The target is a chemotaxis protein from Rhodobacterales, possibly a single domain of it.

Target sequence: MSTSIPLNILMERLGKQLHRLAEMGADIEDAVGRTISRTAPSPSDLPTLQEIDNLVQSLQGLAGYVERLADQVDTIVRVDTSEPIRAVNQKSLAAVLIGCDTVAVEAGSADFF

Starting minibinder sequence: SEEDARQIAEVLERHRPAYEELLRRLEGATKTQKLILKVQFYLKFAGELDNGMAFWDYLVAIP

Computed backbone of the complex, before any changes:
Amino acid sequence: MSTSIPLNILMERLGKQLHRLAEMGADIEDAVGRTISRTAPSPSDLPTLQEIDNLVQSLQGLAGYVERLADQVDTIVRVDTSEPIRAVNQKSLAAVLIGCDTVAVEAGSADFF
Amino acid sequence: SEEDARQIAEVLERHRPAYEELLRRLEGATKTQKLILKVQFYLKFAGELDNGMAFWDYLVAIP
């Protein structure tokens, strides 16, 4: 796998992953909302809802920002990912960021984060 | 119940400006923001009636 990758491509991949995380956050919002709808809220529910809303909005904003920055980066700008990728513990995320869409893990892998 | 509905109507009328503000804010709100607004209103006024769950069910039903 090449560790020298165009920076704009890496930024596009990052933006897509941030969108995916925002979608997961929205699913969590829905689940929490359904629970609160059935059980009457407590005072602690308000800051919880506000934090989740902030998380989703922040992920959406970061995703859009990074994608727009990627549009401004010259395709000749490349970066070596061999050291930075070590910070990514989740194997499926690391594979997507370095461009290995089909992780070489046999059927039944549960490595989602 | 009819008694729960009567108590809810009394609370909403007693706090009409706050209720009208809630309805105004709901018009442009996202799903999560609507829930936050309804929780705020519930926590502020639920102590003024007997059946908090009926009050909450009423608020949840607002579009």

All structures and outcomes described here come from computer prediction, and none was measured.

The first design carried W56Y. In the binder's fourth helix, W56 had hydrogen-bonded to the backbone of target I36 and S37 and packed against those residues, A40 and P41. The modelled interaction got weaker, and the starting design remained the incumbent. No reliable pose emerged. Tyrosine has a smaller ring and holds its hydrogen-bond donor elsewhere, so it probably could not reproduce tryptophan's fit.

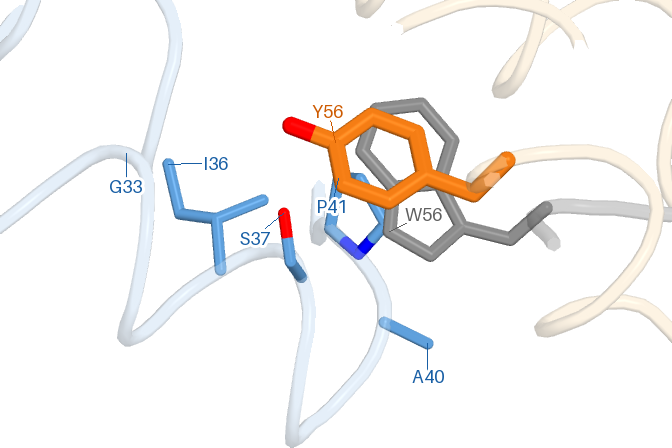
W56Y is shown near target I36, S37, A40 and P41, with the old side chain gray, the new one orange and target residues blue. In every panel, a dashed line is a polar contact in that particular model; the text goes by what most predictions agree on, which may be fewer bonds.

I36V/Q40A shortened two side chains on the binder's third helix. The isoleucine had rested on target L49 and Q50, and the glutamine on target L46. This design ranked far lower and could not be placed with confidence. Less coverage of the target's leucines is a plausible cause, though the two substitutions could not be judged separately.

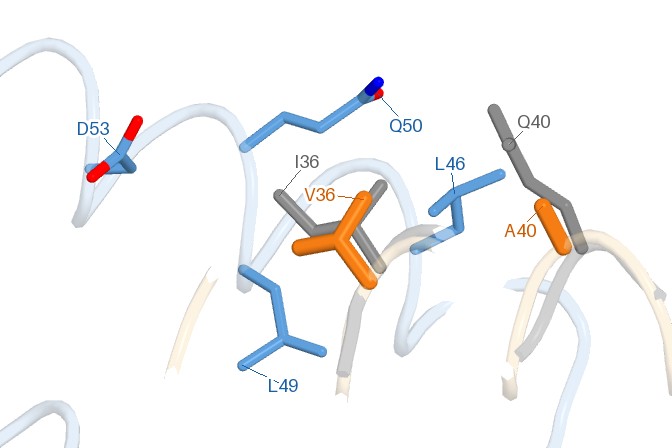
The I36V/Q40A substitutions are drawn beside target L46, L49, Q50 and D53.

In T32V/V60H, the binder's T32 had hydrogen-bonded to target E29 and packed against E29 and D53, while its V60 had touched target S37. The modelled interface deteriorated. The new valine kept only the packing on E29. The histidine made a hydrogen bond to target S37, but the binder's W56 lost its bonds to the target backbone, suggesting that the new bond was a poor exchange for those given up.

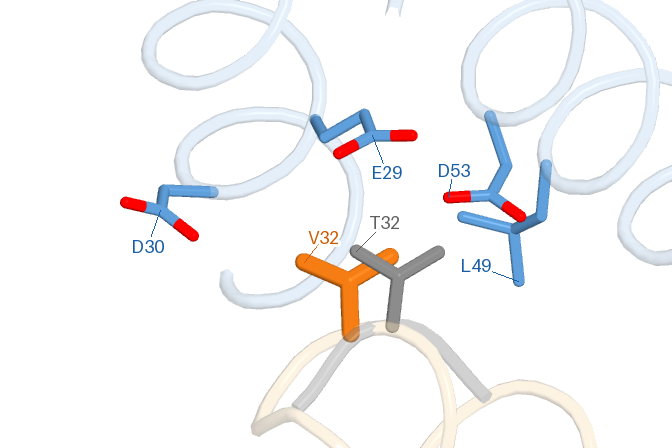
T32V appears with target E29, D30, L49 and D53.

K31E/W56L replaced the binder lysine that formed a salt bridge with target D30, along with the tryptophan lying against target I36, S37, A40 and P41. The pair was computed to be strongly unfavorable, and the pose became uncertain. Either substitution could have been responsible: glutamate would face a like charge, and a leucine side chain offers neither a broad ring nor a hydrogen-bond donor.

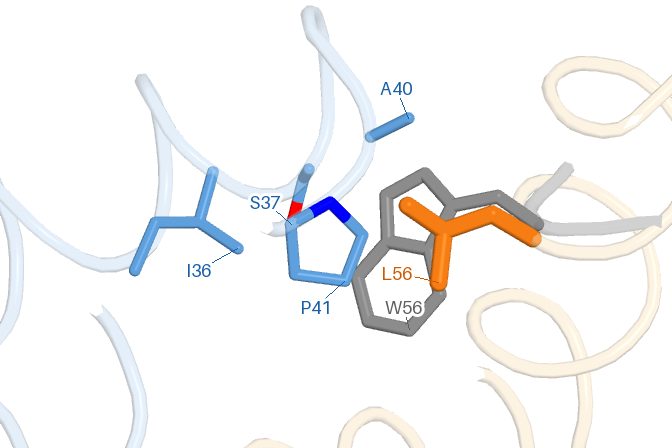
W56L, laid onto the earlier design's pose, is shown against target I36, S37, A40 and P41.

W56F exchanged the same tryptophan, with its bonds to the backbone of target I36 and S37, for phenylalanine. The design ranked lower and yielded no dependable pose. Taken with the tyrosine result, this implied that an aromatic ring was not enough, and that the site favored the size of the indole, its NH group, or both.

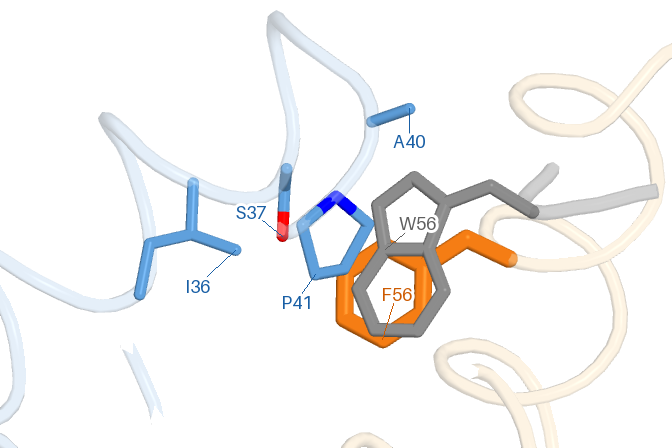
W56F is viewed alongside target I36, S37, A40 and P41.

L35A/Y42L altered the binder's third helix, where L35 had packed against target G33 and L49, and Y42 against target A40 and P41. The modelled interaction got much weaker. With no credible pose to inspect, the reason was uncertain. Alanine may have been too short to reach the surface left open by the target's glycine, and leucine lacks a flat face to lay against proline.

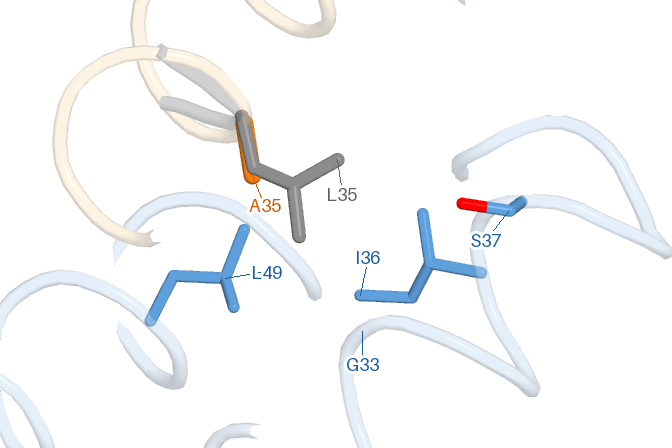
L35A is superposed on the earlier design's pose beside target G33, I36, S37 and L49.

V39S put a small polar residue in place of a binder valine that touched target P41 and L46. The modelled interface improved, and this design became the incumbent. Serine kept the same partners, while the binder's L43 gained contact with target P41 and its M53 lost contact with target A40. No new hydrogen bond explained the gain. A smaller side chain may have let the helix settle more comfortably against the target's loop.

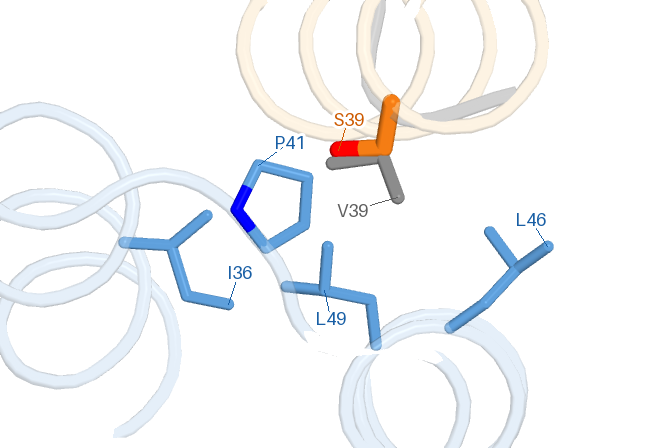
V39S is shown among target I36, P41, L46 and L49.

Next came T32I/I36K. The binder's threonine had been hydrogen-bonded to target E29 and in contact with D53, and its isoleucine had lain on target L49 and Q50. The combination was computed to be unfavorable. The new isoleucine touched only E29, and the lysine traded the packing at position 36 for a hydrogen bond to Q50. As with the earlier histidine, a new polar contact apparently failed to repay what was lost.

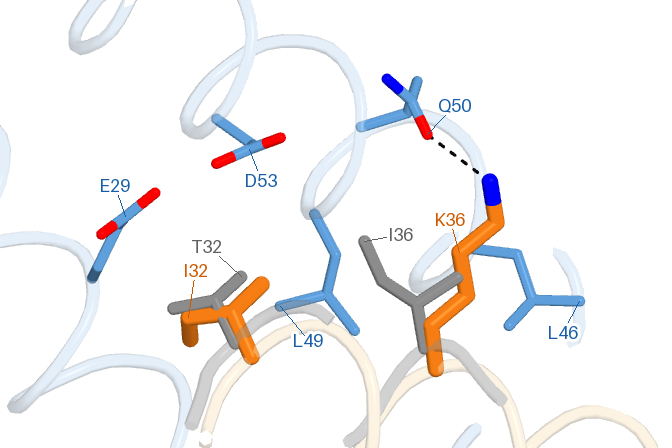
T32I/I36K is drawn with target E29, L46, L49, Q50 and D53.

T32F/I36F placed aromatic rings at the same two positions, which had faced target E29 and D53, and L49 and Q50, respectively. The modelled interaction got stronger, and both substitutions were carried forward. The binder's F32 spread across target E29, L49, I52 and D53, and its F36 lay on target L46 and L49, although its L35 lost touch with L49. Wider burial of nonpolar surface probably outweighed the missing hydrogen bond to E29, but neither ring could be credited alone.

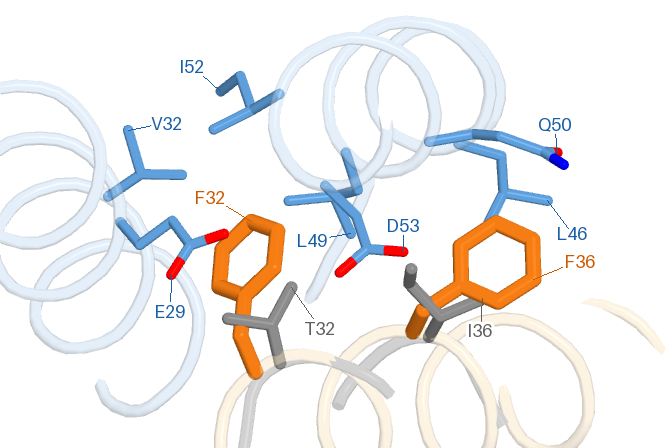
T32F/I36F is shown facing target E29, L46, L49, Q50, I52 and D53.

F32W/W56Y changed the binder's ring over target E29, L49, I52 and D53, together with its tryptophan beside target I36 and S37. The design ranked far below the incumbent, and its placement was unresolved. Because W56Y had already been unfavorable alone, the result did not establish whether position 32 could accommodate tryptophan.

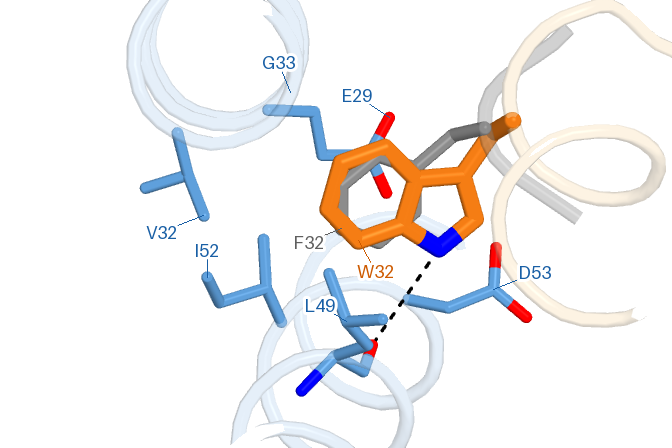
F32W appears near target E29, V32, L49, I52 and D53.

Q33N/S39I followed. In the incumbent, Q33 hydrogen-bonded to and packed against target D53, and S39 touched target P41. The modelled interface deteriorated sharply. The shorter asparagine found no stable partner. Isoleucine reached target I36, P41 and L46, but other binder contacts disappeared: F32 with target I52, L35 with target I36, and F36 with target L49. Bulk at position 39 may have propped the helix away from the surface, compounding the lost hydrogen bond.

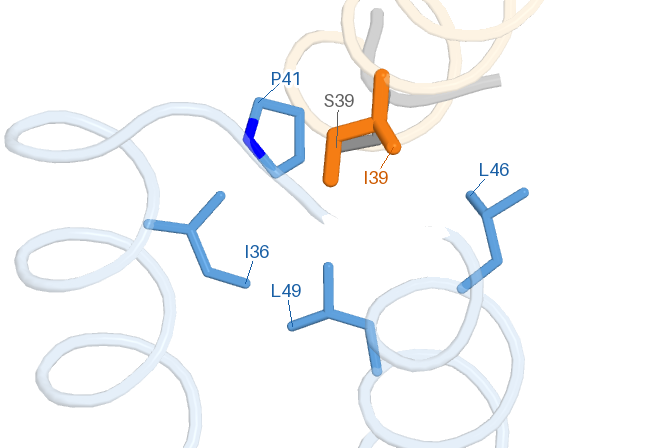
S39I is pictured with target I36, P41, L46 and L49.

W56K/V60I addressed the binder's fourth helix, where the tryptophan spanned target I36, S37, A40 and P41 and the valine only grazed S37. The modelled interaction became far weaker. Lysine bonded to the backbone of target S37 and touched A40, but left target I36 and P41 uncovered, and the new isoleucine still only skimmed S37. The binder also lost the bond from Q33 to target D53 and the contact of Q40 with target L46. A flexible donor seemed a poor replacement for a broad, rigid ring.

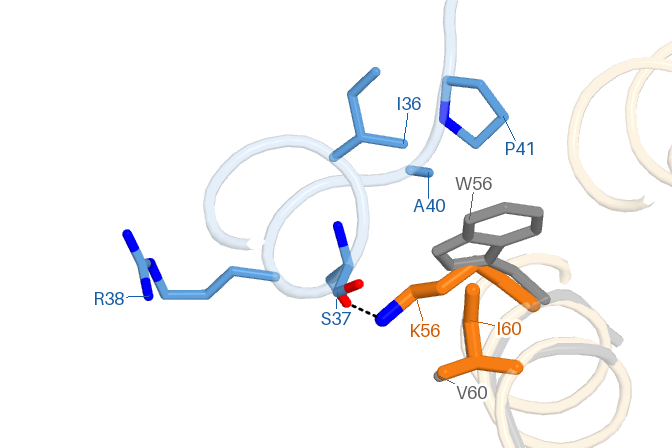
W56K/V60I is displayed beside target I36, S37, A40 and P41.

F32T/V60R restored the binder's original threonine in place of the ring covering target E29, L49, I52 and D53, and lengthened the residue at the edge of target S37. This was computed to be highly unfavorable. Threonine recovered its hydrogen bond to E29 but did not reach I52, and arginine packed on S37. The binder regained the K31 salt bridge to target D30 and the L35 contact with target L49, to no net benefit. Loss of the ring was a likely cause, though arginine may have contributed.

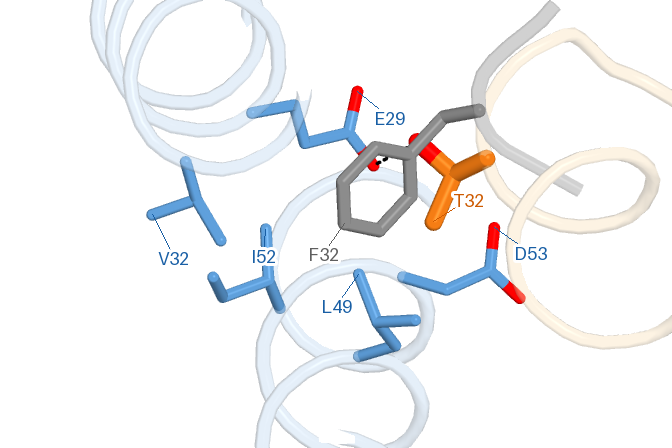
F32T is shown against target E29, V32, L49, I52 and D53.

F36I/Y42F returned binder position 36, then resting on target L46 and L49, to isoleucine, and removed the hydroxyl from the tyrosine on target A40 and P41. The design ranked higher and became the incumbent. The isoleucine packed against target L49, Q50 and D53, while F42 kept the tyrosine's partners. Isoleucine may have fitted better beside F32, or the hydroxyl may have been a liability at a nonpolar site. In either case, a ring at position 36 was dispensable.

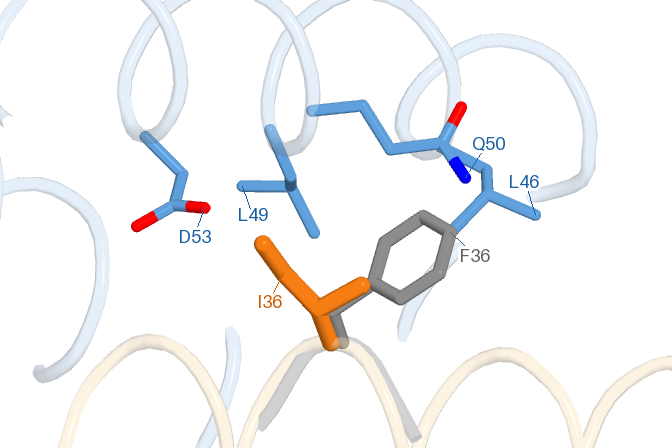
F36I is viewed with target L46, L49, Q50 and D53.

In F32L/L43Q, the binder's phenylalanine had covered target E29, L49, I52 and D53, and its leucine had lain along target P41, S42, P43 and L46. The modelled interface deteriorated greatly, leaving no trustworthy pose. A smaller side chain at one site and a polar amide at the other could each have reduced the nonpolar fit.

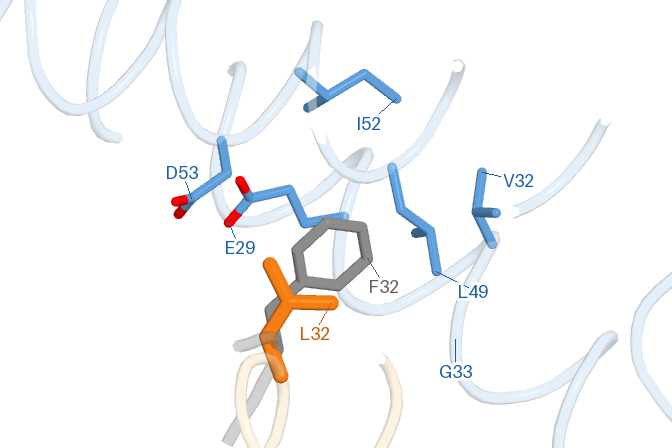
F32L is drawn near target E29, V32, L49, I52 and D53.

S39E/V60L enlarged the binder residues touching target P41 and S37, respectively. The design fell far below the incumbent in the predicted ranking. Glutamate packed on target P41 and L46 but brought its negative charge close to target D45, and leucine stayed on S37. The binder's W56 lost its bond to the backbone of target I36 and its packing on I36 and S37, gaining a bond to the backbone of target T39. Despite a few added contacts elsewhere, charge repulsion and a shifted tryptophan were plausible costs.

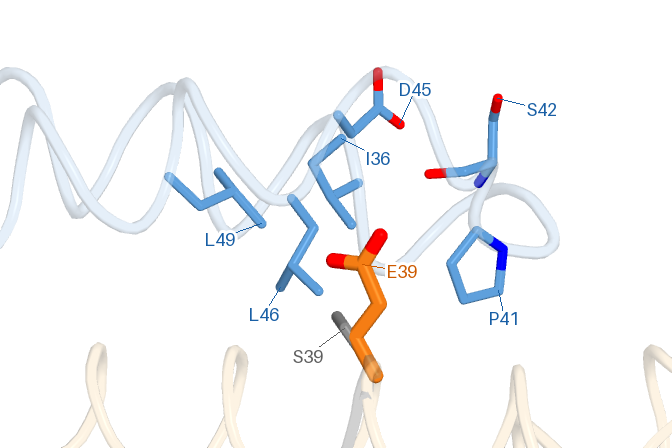
S39E appears among target P41, S42, D45, L46 and L49.

Q33F/L35G removed the binder's hydrogen-bond partner for target D53 and its leucine against target G33 and I36. The modelled interaction was much weaker. The binder adopted a different pose, with the phenylalanine on target M11 and L14 and the glycine just brushing target P84. Losing both sets of contacts, perhaps along with some helix stability owing to glycine, probably undermined the original arrangement.

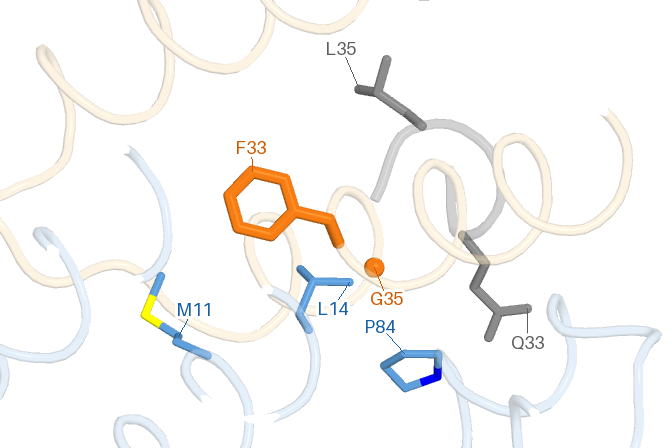
Q33F/L35G is shown near target M11, L14 and P84, with the old binder laid onto the new pose.

F32T/L43F moved an aromatic ring along the binder's third helix. F32 had faced target E29, L49, I52 and D53, and L43 had faced target P41, S42, P43 and L46. The exchange was computed to be markedly unfavorable. F43 kept the leucine's partners, while threonine again bonded to E29 and missed I52. The binder's Q33 and I36 both lost contact with target D53, although the latter picked up L46. This second setback involving F32T supported the value of a ring there, without isolating it.

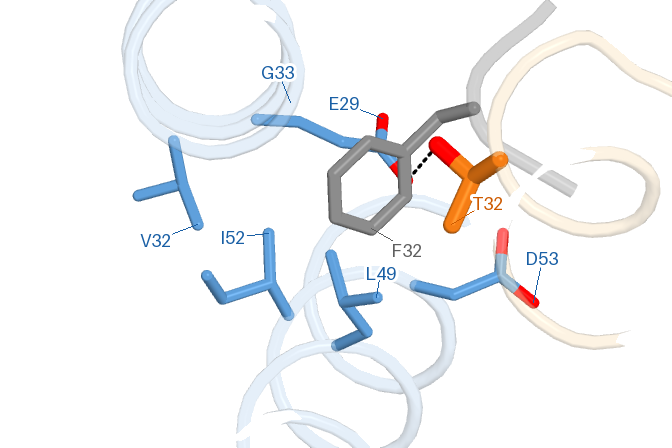
F32T is pictured alongside target E29, V32, L49, I52 and D53.

The best design overall came from the F36I/Y42F step and differed from the start by T32F/V39S/Y42F. It ranked far higher than the starting design, and its interface was predicted with confidence.

Final minibinder sequence: SEEDARQIAEVLERHRPAYEELLRRLEGATKFQKLILKSQFFLKFAGELDNGMAFWDYLVAIP

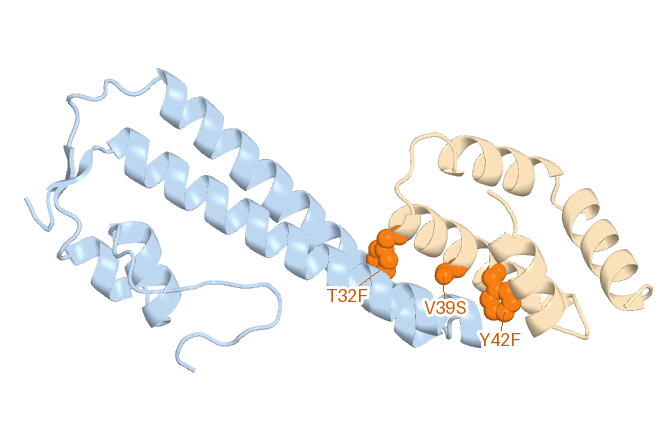
The whole final complex is shown with the target pale blue, the binder pale orange and the side chains that differ from the start as orange spheres.

The predictions favored a largely nonpolar binder face with a few well-placed hydrogen bonds. The clearest preference was for tryptophan at binder position 56, packing from target I36 to P41 and bonding to the target backbone. Serine was favored over valine at position 39, probably because the space beside target P41 suits a small residue. Phenylalanine was favored at position 32, where it reached target L49 and I52, although that evidence came entirely from paired substitutions.

Paired substitutions also supported keeping the binder's Q33, long enough to bond to target D53, and its L35 and I36, which covered the target helices. The binder's F42 and L43 supplied an aromatic and an aliphatic side chain against the target's loop around P41. Its Q40 on target L46, M53 on target T39 and V60 on target S37 completed the interface, though none was tested alone.

The predictions argued against replacing the tryptophan, trimming the main nonpolar side chains, or putting bulk at position 39, especially with a negative charge near target D45. Designs that gained a hydrogen bond while giving up established packing repeatedly ranked lower.